# Side-chain swaps in a minibinder for Blr5450

The target is the Blr5450 protein from Bradyrhizobium.

Target sequence: MPTIVTTSPRGGGPSATRFCSPYETTHDGPPMVTAKLRFLHSPDADPLEAFSPSGPFGILVMAIVGPADGPGQESFDFMLCTPDWFSSNMEDDLTIGRHHVFVKQYDYPRLQAFVEAYCAECSGTSWKEVAEKLSRLGKWEFEDYIS

Starting minibinder sequence: MTPEELENLAEEFFEDFKRDNPGVRDPRAAHRAMVRAYKGLPPEVGDQLRRFLRAARRVLKRKGLL

This is the structural model for those sequences.
Amino acid sequence: MPTIVTTSPRGGGPSATRFCSPYETTHDGPPMVTAKLRFLHSPDADPLEAFSPSGPFGILVMAIVGPADGPGQESFDFMLCTPDWFSSNMEDDLTIGRHHVFVKQYDYPRLQAFVEAYCAECSGTSWKEVAEKLSRLGKWEFEDYIS
Amino acid sequence: MTPEELENLAEEFFEDFKRDNPGVRDPRAAHRAMVRAYKGLPPEVGDQLRRFLRAARRVLKRKGLL
């Protein structure tokens, strides 16, 4: 099958050819663990599916996520908010905006689809590796208490 | 566990949070602590997480944090 002409003008980076066959999937490597969304919950809005804000809003959303092919579930928390709500609720003139998902309007099916797709892209050789990738989206419940 | 049993358990975990964190009124900290305590229970109990989350929210509303 013909492929398009490469347009990667980036120089000086590590060679991609050092990775295990980037063009092929192989079964010789260890089994991959992939994240799967179990459900979404919010202590600020329950049932979350029925939340119906009439303007700017901000709610804590817990994504309950576990291995696609195994038991278990852990929480990855993010603030779901409109930009106007975030601006109005800043306690300081400067803040790190980590673990926020910004939306123009509340749309539960779209939120669920977004988190499901994010989880489907989070794979690794262990749950810990997968959870570290998920922590880019939401604050991992064990981030500060891994023991 | 029945819904009543889950709510009683959530209240026990809330009282534990209060004892361990006197003066703290942060509902998100309380909720997180209660969930963490629930997840420390045997797996047979821990597979009702969604129901526990709802029970924990009801406790926090009743206690005036939400």
């Amino acid at each position: 099958m013909p492929t398009i002409v490469t347009t990667s003008p980036r120089g000086g980076g590590p060679s991609a050819t050092r990775f295990c066959s980037p063009y092929e999937t192989t079964h010789d490597g260890p089994p991959m663990v992939t994240a799967k969304l179990r459900f979404l919950h919010s202590p600020d809005a329950d049932p979350l599916e029925a939340f119906s804000p009439s303007g700017p809003f901000g709610i804590l959303v817990m994504a309950i996520v576990g291995p696609a092919d195994g038991p278990g579930q852990e929480s990855f928390d993010f603030m779901l908010c409109t930009p106007d709500w975030f601006s109005s609720n800043m306690e300081d003139d400067l803040t790190i905006g980590r673990h926020h998902v910004f939306v123009k309007q509340y749309d539960y099916p779209r939120l669920q689809a977004f988190v499901e797709a994010y989880c489907a892209e989070c794979s690794g050789t262990s749950w810990k590796e997968v959870a570290e990738k998920l922590s880019r989206l939401g604050k991992w419940e064990f981030e500060d208490y891994i023991s | 566990m029945t819904p009543e049993e889950l709510e009683n358990l959530a209240e026990e975990f809330f009282e534990d949070f209060k004892r361990d964190n006197p003066g703290v009124r942060d509902p998100r900290a309380a909720h997180r602590a209660m969930v963490r305590a629930y997840k420390g229970l045997p797996p047979e109990v821990g597979d009702q997480l969604r129901r526990f989350l709802r029970a924990a929210r009801r406790v926090l509303k009743r206690k005036g944090l939400l």

All structures here are computed, and every effect on binding is an estimate from those models, untested by experiment.

## Binder helix 3 and the loop before it

Trial 1 is R57P, and its predicted effect on affinity is detrimental. In the starting design, our first reference, Arg57 of binder helix 3 hydrogen-bonds to the backbone of target Pro43 and rests against Pro43 and Asp46. The variant cannot be placed reliably on the target. Proline cannot donate that hydrogen bond and tends to disrupt helices, so either loss may be responsible.

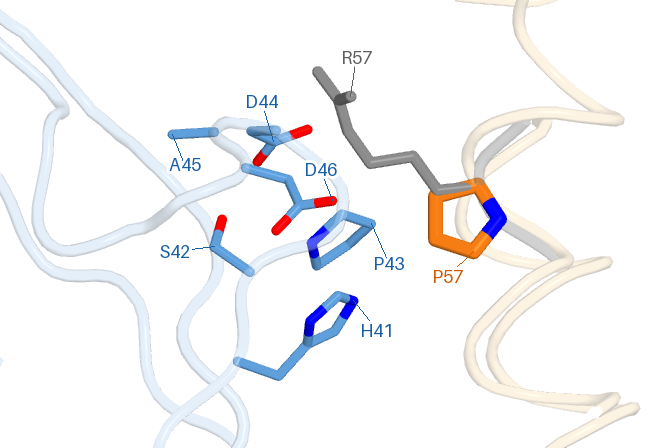
R57P laid onto the reference pose near target Pro43 and Asp46, with the old side chain in gray, the new one in orange and target residues in blue. Each close-up shows one of several predicted models, with close polar atoms joined by dashes; the text counts only contacts that most of the models share.

Trial 2, G46L, reduces predicted target engagement relative to the reference. Binder Gly46 lies in the loop before helix 3 and has no lasting contact with the target, and the variant's binding mode is uncertain. Contacts do not explain the result, though the loop may need a backbone shape that glycine adopts more easily.

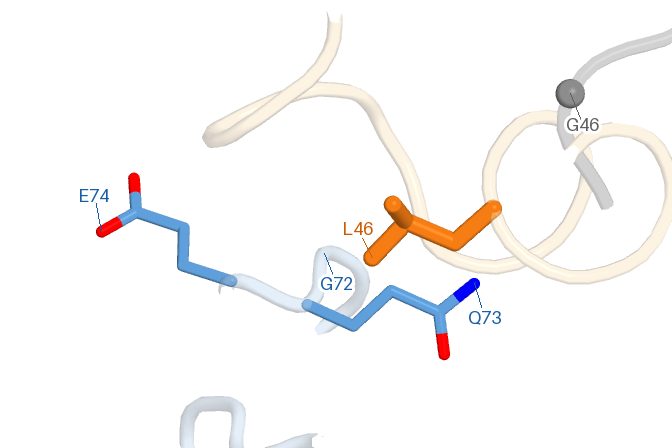
G46L laid onto the reference pose, with target Gly72, Gln73 and Glu74.

Trial 3 compares R54Y with the reference, and its modelled binding is worse. Arg54, on binder helix 3, lies against target Asp46 and forms a salt bridge with it. With tyrosine, no dependable arrangement of the complex emerges. A neutral ring is probably a poor substitute for a flexible, positive side chain beside this carboxylate.

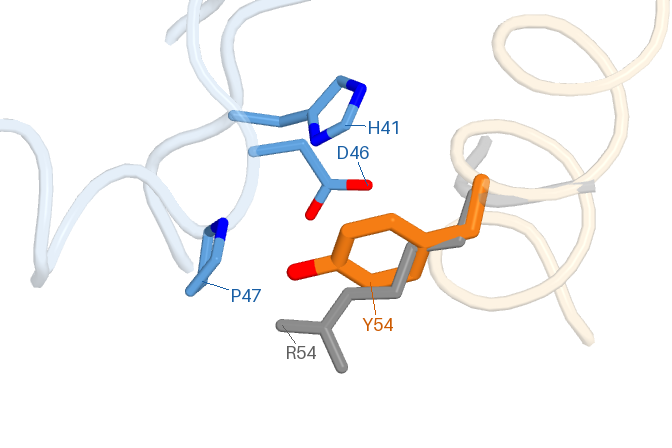
R54Y with target His41, Asp46 and Pro47.

## Binder helices facing the target's strands

In trial 4, the affinity predicted for H31F trails that of the reference. His31 of binder helix 2 touches target Met62, whereas the phenylalanine variant has no well-defined placement. Although a nonpolar ring might seem to suit methionine, the site may prefer histidine's smaller size or its polarity.

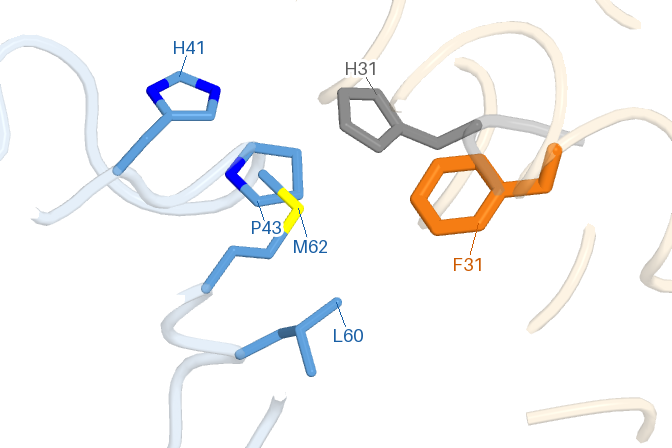
H31F with target His41, Pro43, Leu60 and Met62.

Trial 5 is R50E, and its expected effect on affinity is strongly beneficial. At this position on binder helix 3, both arginine and glutamate lie against target Phe39, so the contacts do not account for the gain. Reversing the charge may suit nearby target Arg38 or ease repulsion among the helix's own arginines, but both ideas are inferences. R50E is carried forward in the new reference.

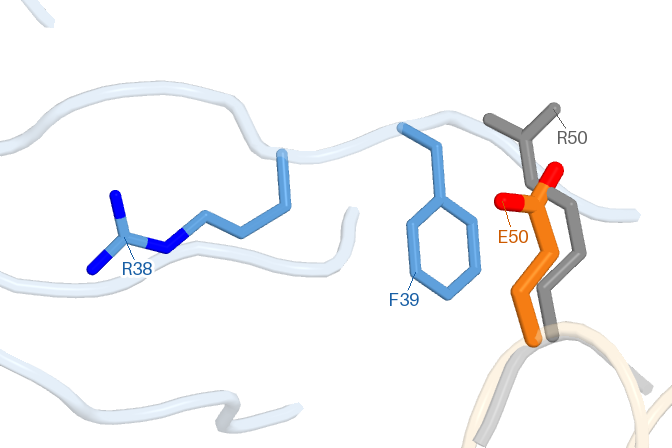
R50E with target Arg38 and Phe39.

Trial 6, R32V, leaves computed target engagement comparable to the reference. Arg32 of binder helix 2 has no consistent partner, and valine only grazes target Leu60 and Asp77. Elsewhere, binder Arg36 gains a hydrogen bond to the backbone of target Glu141, and binder Leu66 meets target Pro43. These additions bring no clear advantage, and the swap is not kept.

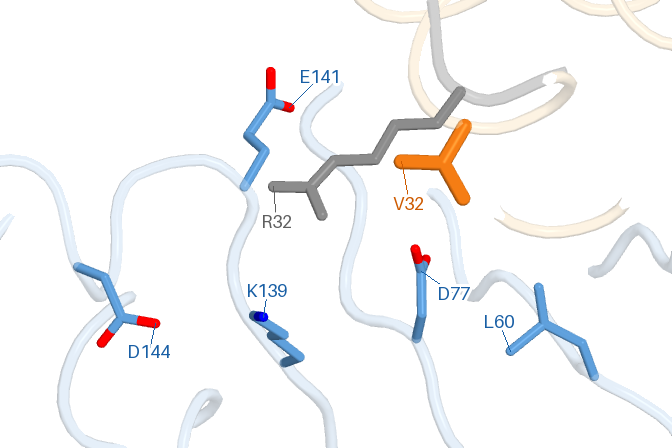
R32V with target Leu60, Asp77 and Glu141.

Trial 7 sets L53P against the reference, and its predicted binding is far worse. Leu53 of binder helix 3 nestles among target Phe39, His41, Met62 and Ile64, a largely hydrophobic patch on the strands. The variant finds no convincing fit. Proline probably both removes that packing and distorts the helix.

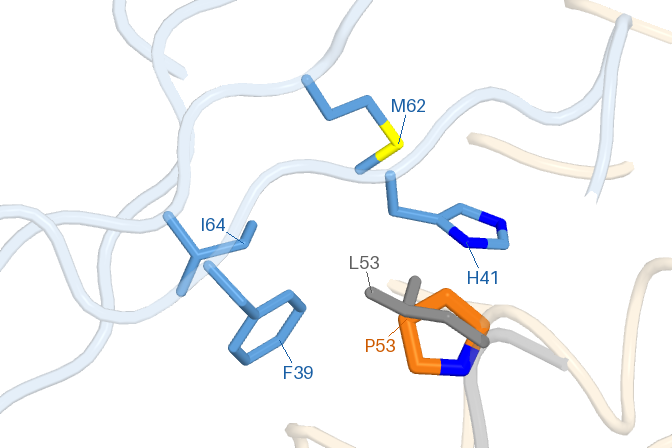
L53P laid onto the reference pose, with target Phe39, His41, Met62 and Ile64.

## The target's Asp44 loop and the adjoining surface

In trial 8, the affinity modelled for R28K falls far below that of the reference. Arg28 of binder helix 2 forms a salt bridge with target Asp44 and leans on target Leu60. Lysine keeps the Leu60 contact but loses the bridge. Positive charge alone is apparently insufficient, and the shorter side chain may be unable to engage Asp44.

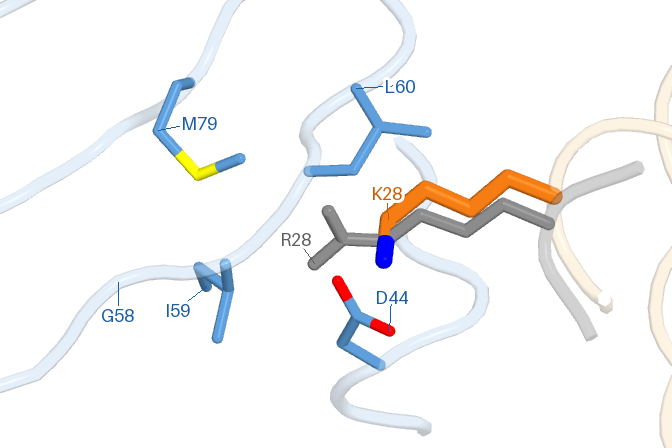
R28K with target Asp44, Leu60 and Met79.

Trial 9 is V24S, and essentially no effect on affinity is expected. Position 24 lies in the binder loop before helix 2, where neither valine nor serine makes sustained contact with the target. That separation plausibly explains why a change in polarity matters so little. Val24 stays.

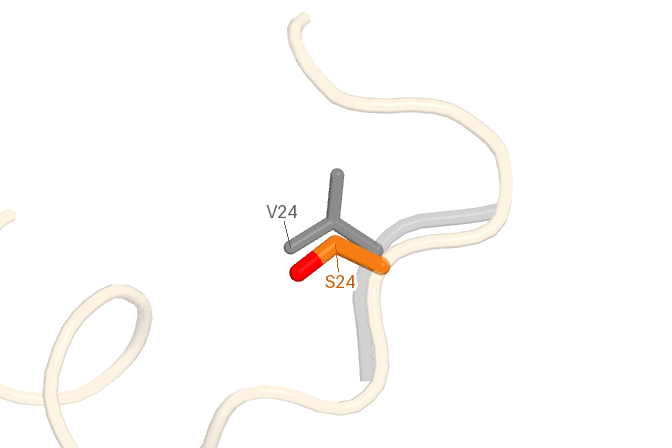
V24S, with no target residue close enough to be drawn.

Trial 10, L49H, sharply reduces predicted target engagement relative to the reference. Leu49 of binder helix 3 fits against target Phe39, Ile64 and Gln73, while the histidine variant cannot be positioned with confidence. A flat, polar ring probably matches this mostly nonpolar surface less well than leucine's branched hydrocarbon.

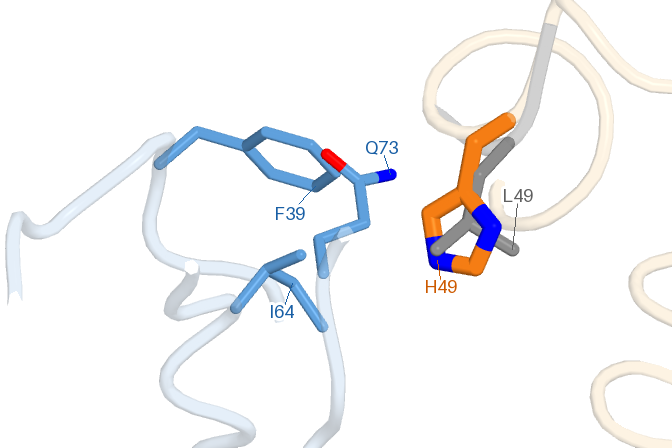
L49H with target Phe39, Ile64 and Gln73.

Trial 11 compares R54E with the reference, and its computed binding is worse. The salt bridge from binder Arg54 to target Asp46 disappears, and glutamate only brushes target His41 and Asp46. Together with R54Y, this suggests that the position needs a positive partner for Asp46. The same charge reversal can thus have opposite effects one helical turn apart, at positions 50 and 54.

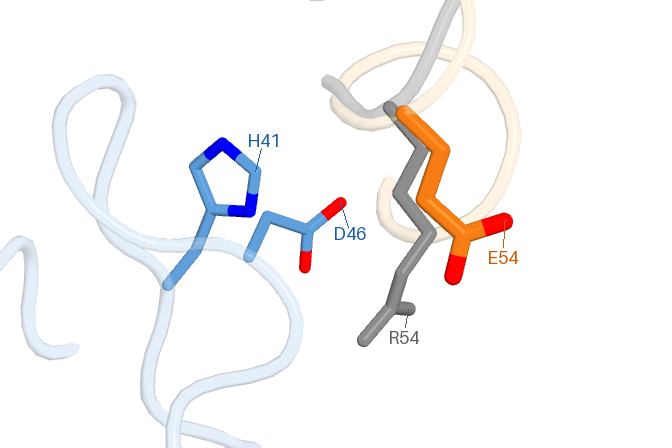
R54E with target His41 and Asp46.

In trial 12, the affinity predicted for R28Y exceeds that of the reference. Binder Tyr28 replaces arginine's salt bridge to target Asp44 with a hydrogen bond, and lies against target Pro43, Asp44 and Leu60. Binder Leu66 also gains contact with Pro43. Read alongside R28K, this suggests that engaging Asp44 matters more than carrying a charge, and that the ring adds useful packing. R28Y joins R50E in the reference.

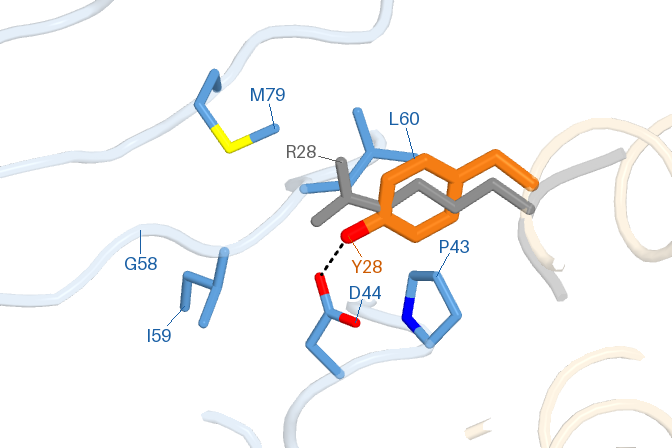
R28Y with target Pro43, Asp44 and Leu60.

## From target Glu141 across the strands to Asp46

Trial 13 is V35Y, and its modelled effect on affinity is beneficial. Val35 of binder helix 2 has no stable contact with the target. Tyrosine reaches target Met62, Ser75 and Glu141, hydrogen-bonding to the Ser75 backbone and to Glu141, so it probably fills space that valine leaves empty.

Nearby contacts shift too. Binder Arg36 gains a hydrogen bond to the backbone of target Glu141 and leaves target Tyr145. Target Ile64 gains contact with binder Leu49 and loses it with binder Leu53, while binder His31 parts from target Met62. V35Y is carried into the reference.

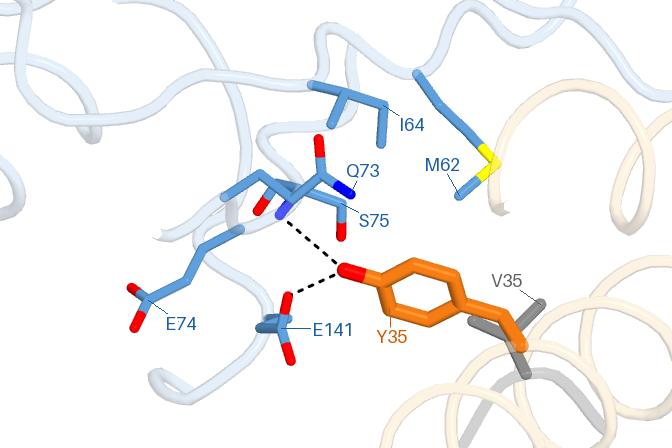
V35Y with target Met62, Ser75 and Glu141.

Trial 14, R36M, gives predicted target engagement comparable to the reference. Arg36 of binder helix 2 holds target Glu141 through a salt bridge and a hydrogen bond to its backbone, whereas methionine simply rests against it. Binder Arg32 now touches Glu141 and bonds to its backbone, which may compensate. The reference keeps Arg36.

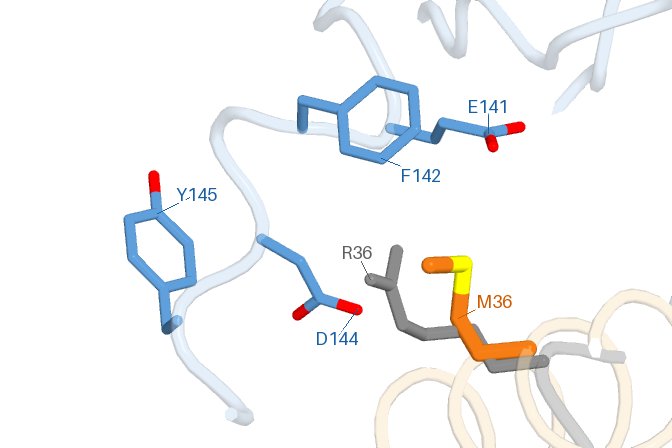
R36M with target Glu141, Phe142 and Tyr145.

Trial 15 sets Y35M against the reference, and its computed binding is about equivalent. Binder Met35 still touches target Met62 and Ser75 but lacks tyrosine's hydrogen bonds and its contact with Glu141. Binder His31 regains target Met62, and binder Leu49 loses target Ile64. Tyrosine's hydrogen bonds appear dispensable when another long side chain occupies the space, but Tyr35 stays.

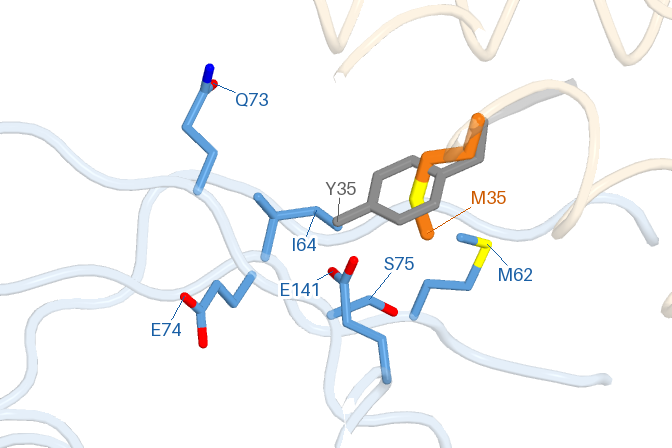
Y35M with target Met62, Ser75 and Glu141.

In trial 16, the affinity expected from L49W trails that of the reference by a wide margin. Binder Leu49 sits against target Phe39, Ile64 and Gln73, and tryptophan yields no trustworthy model of the complex. Its large ring system is probably too bulky. Taken with L49H, this suggests that the site selects for shape as well as nonpolar character.

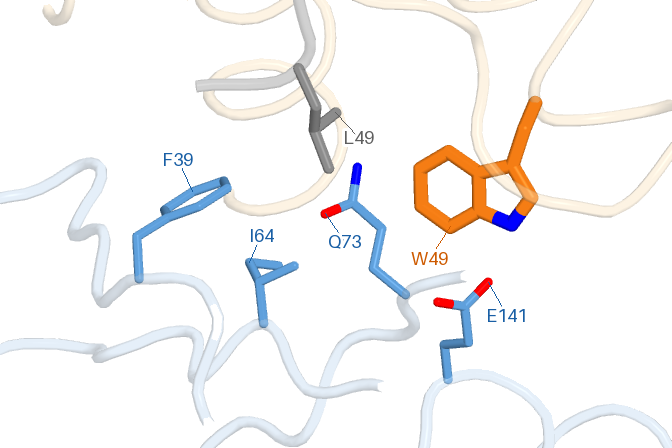
L49W laid onto the reference pose, with target Phe39, Ile64 and Gln73.

Trial 17 is Y35K, and no appreciable effect on affinity is predicted. Binder Lys35 gives up tyrosine's contact with target Met62, but touches and hydrogen-bonds to target Ser75 and forms a salt bridge with Glu141. Binder His31 again meets Met62. Tyrosine, methionine and lysine all reach Ser75 while valine does not, so length may matter more here than any one chemistry. Tyr35 is retained.

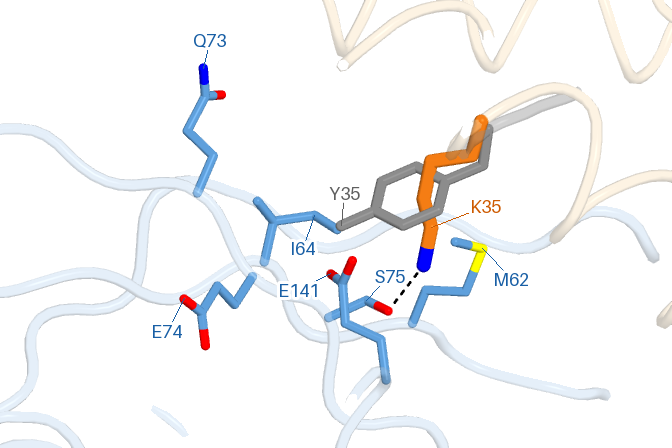
Y35K with target Met62, Ser75 and Glu141.

Trial 18, R57D, reduces modelled target engagement relative to the reference. Binder Asp57 still touches target Pro43 and gains a hydrogen bond to target His41, while binder His31 regains target Met62. However, arginine's bond to the Pro43 backbone is lost, and a negative charge now sits close to target Asp46. Neither aspartate nor proline can donate that bond, which may explain both results, with repulsion a likely added cost here.

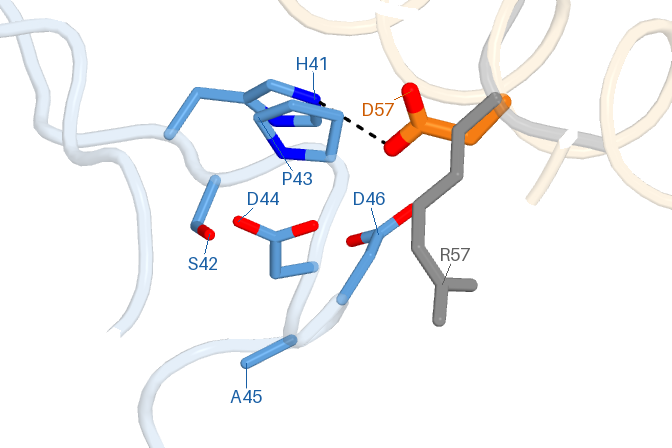
R57D with target His41, Pro43 and Asp46.

Trial 19 compares R36W with the reference, and its predicted binding is far worse. Binder Arg36 has its salt bridge and hydrogen bond to target Glu141, whereas the variant's position on the target is unresolved. Because methionine is tolerated without either bond, tryptophan's rigid bulk is a likelier cause than the lost charge.

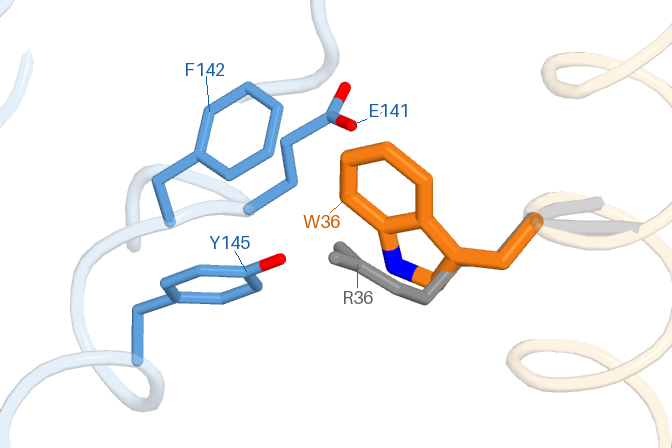
R36W laid onto the reference pose, with target Glu141, Phe142 and Tyr145.

## The interface as a whole

The best design of the series is R28Y/V35Y/R50E. It is predicted to bind far better than the starting design, and its interface is modelled with confidence.

Final sequence: MTPEELENLAEEFFEDFKRDNPGVRDPYAAHRAMYRAYKGLPPEVGDQLERFLRAARRVLKRKGLL

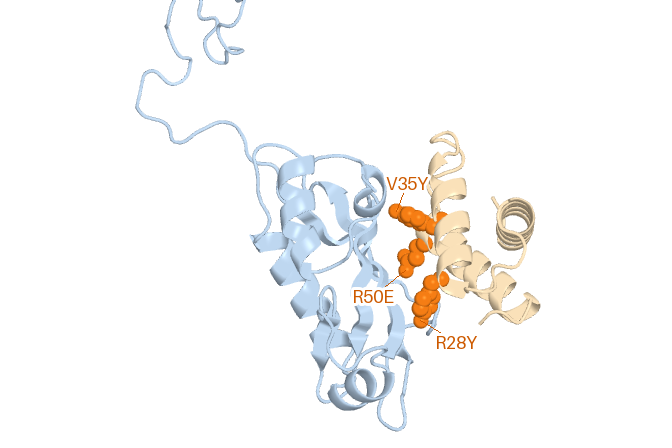
The whole final complex, with the target in pale blue, the binder in pale orange and the R28Y/V35Y/R50E side chains as orange spheres.

On binder helix 3, the predictions favor leucines at 49 and 53 to cover the hydrophobic patch around target Phe39, and arginines at 54 and 57 to engage target Asp46 and the Pro43 backbone. They strongly prefer glutamate to arginine at 50, although the contacts leave the reason open.

On helix 2, they favor a side chain at 28 that both packs and bonds to target Asp44, with tyrosine the best of those tried. Position 35 appears to need enough length to reach target Ser75, which tyrosine, methionine and lysine all supply. Position 36 accepts flexible arginine or methionine beside target Glu141. Binder Lys39 also pairs with Glu141 and bonds to the backbone of target Gln73, but no swap tests its importance.

The predictions argue against proline in helix 3, acidic residues facing target Asp46, histidine or tryptophan at binder position 49, and tryptophan at 36. They also disfavor lysine at 28, phenylalanine at 31, tyrosine at 54 and leucine in place of the binder's loop residue Gly46.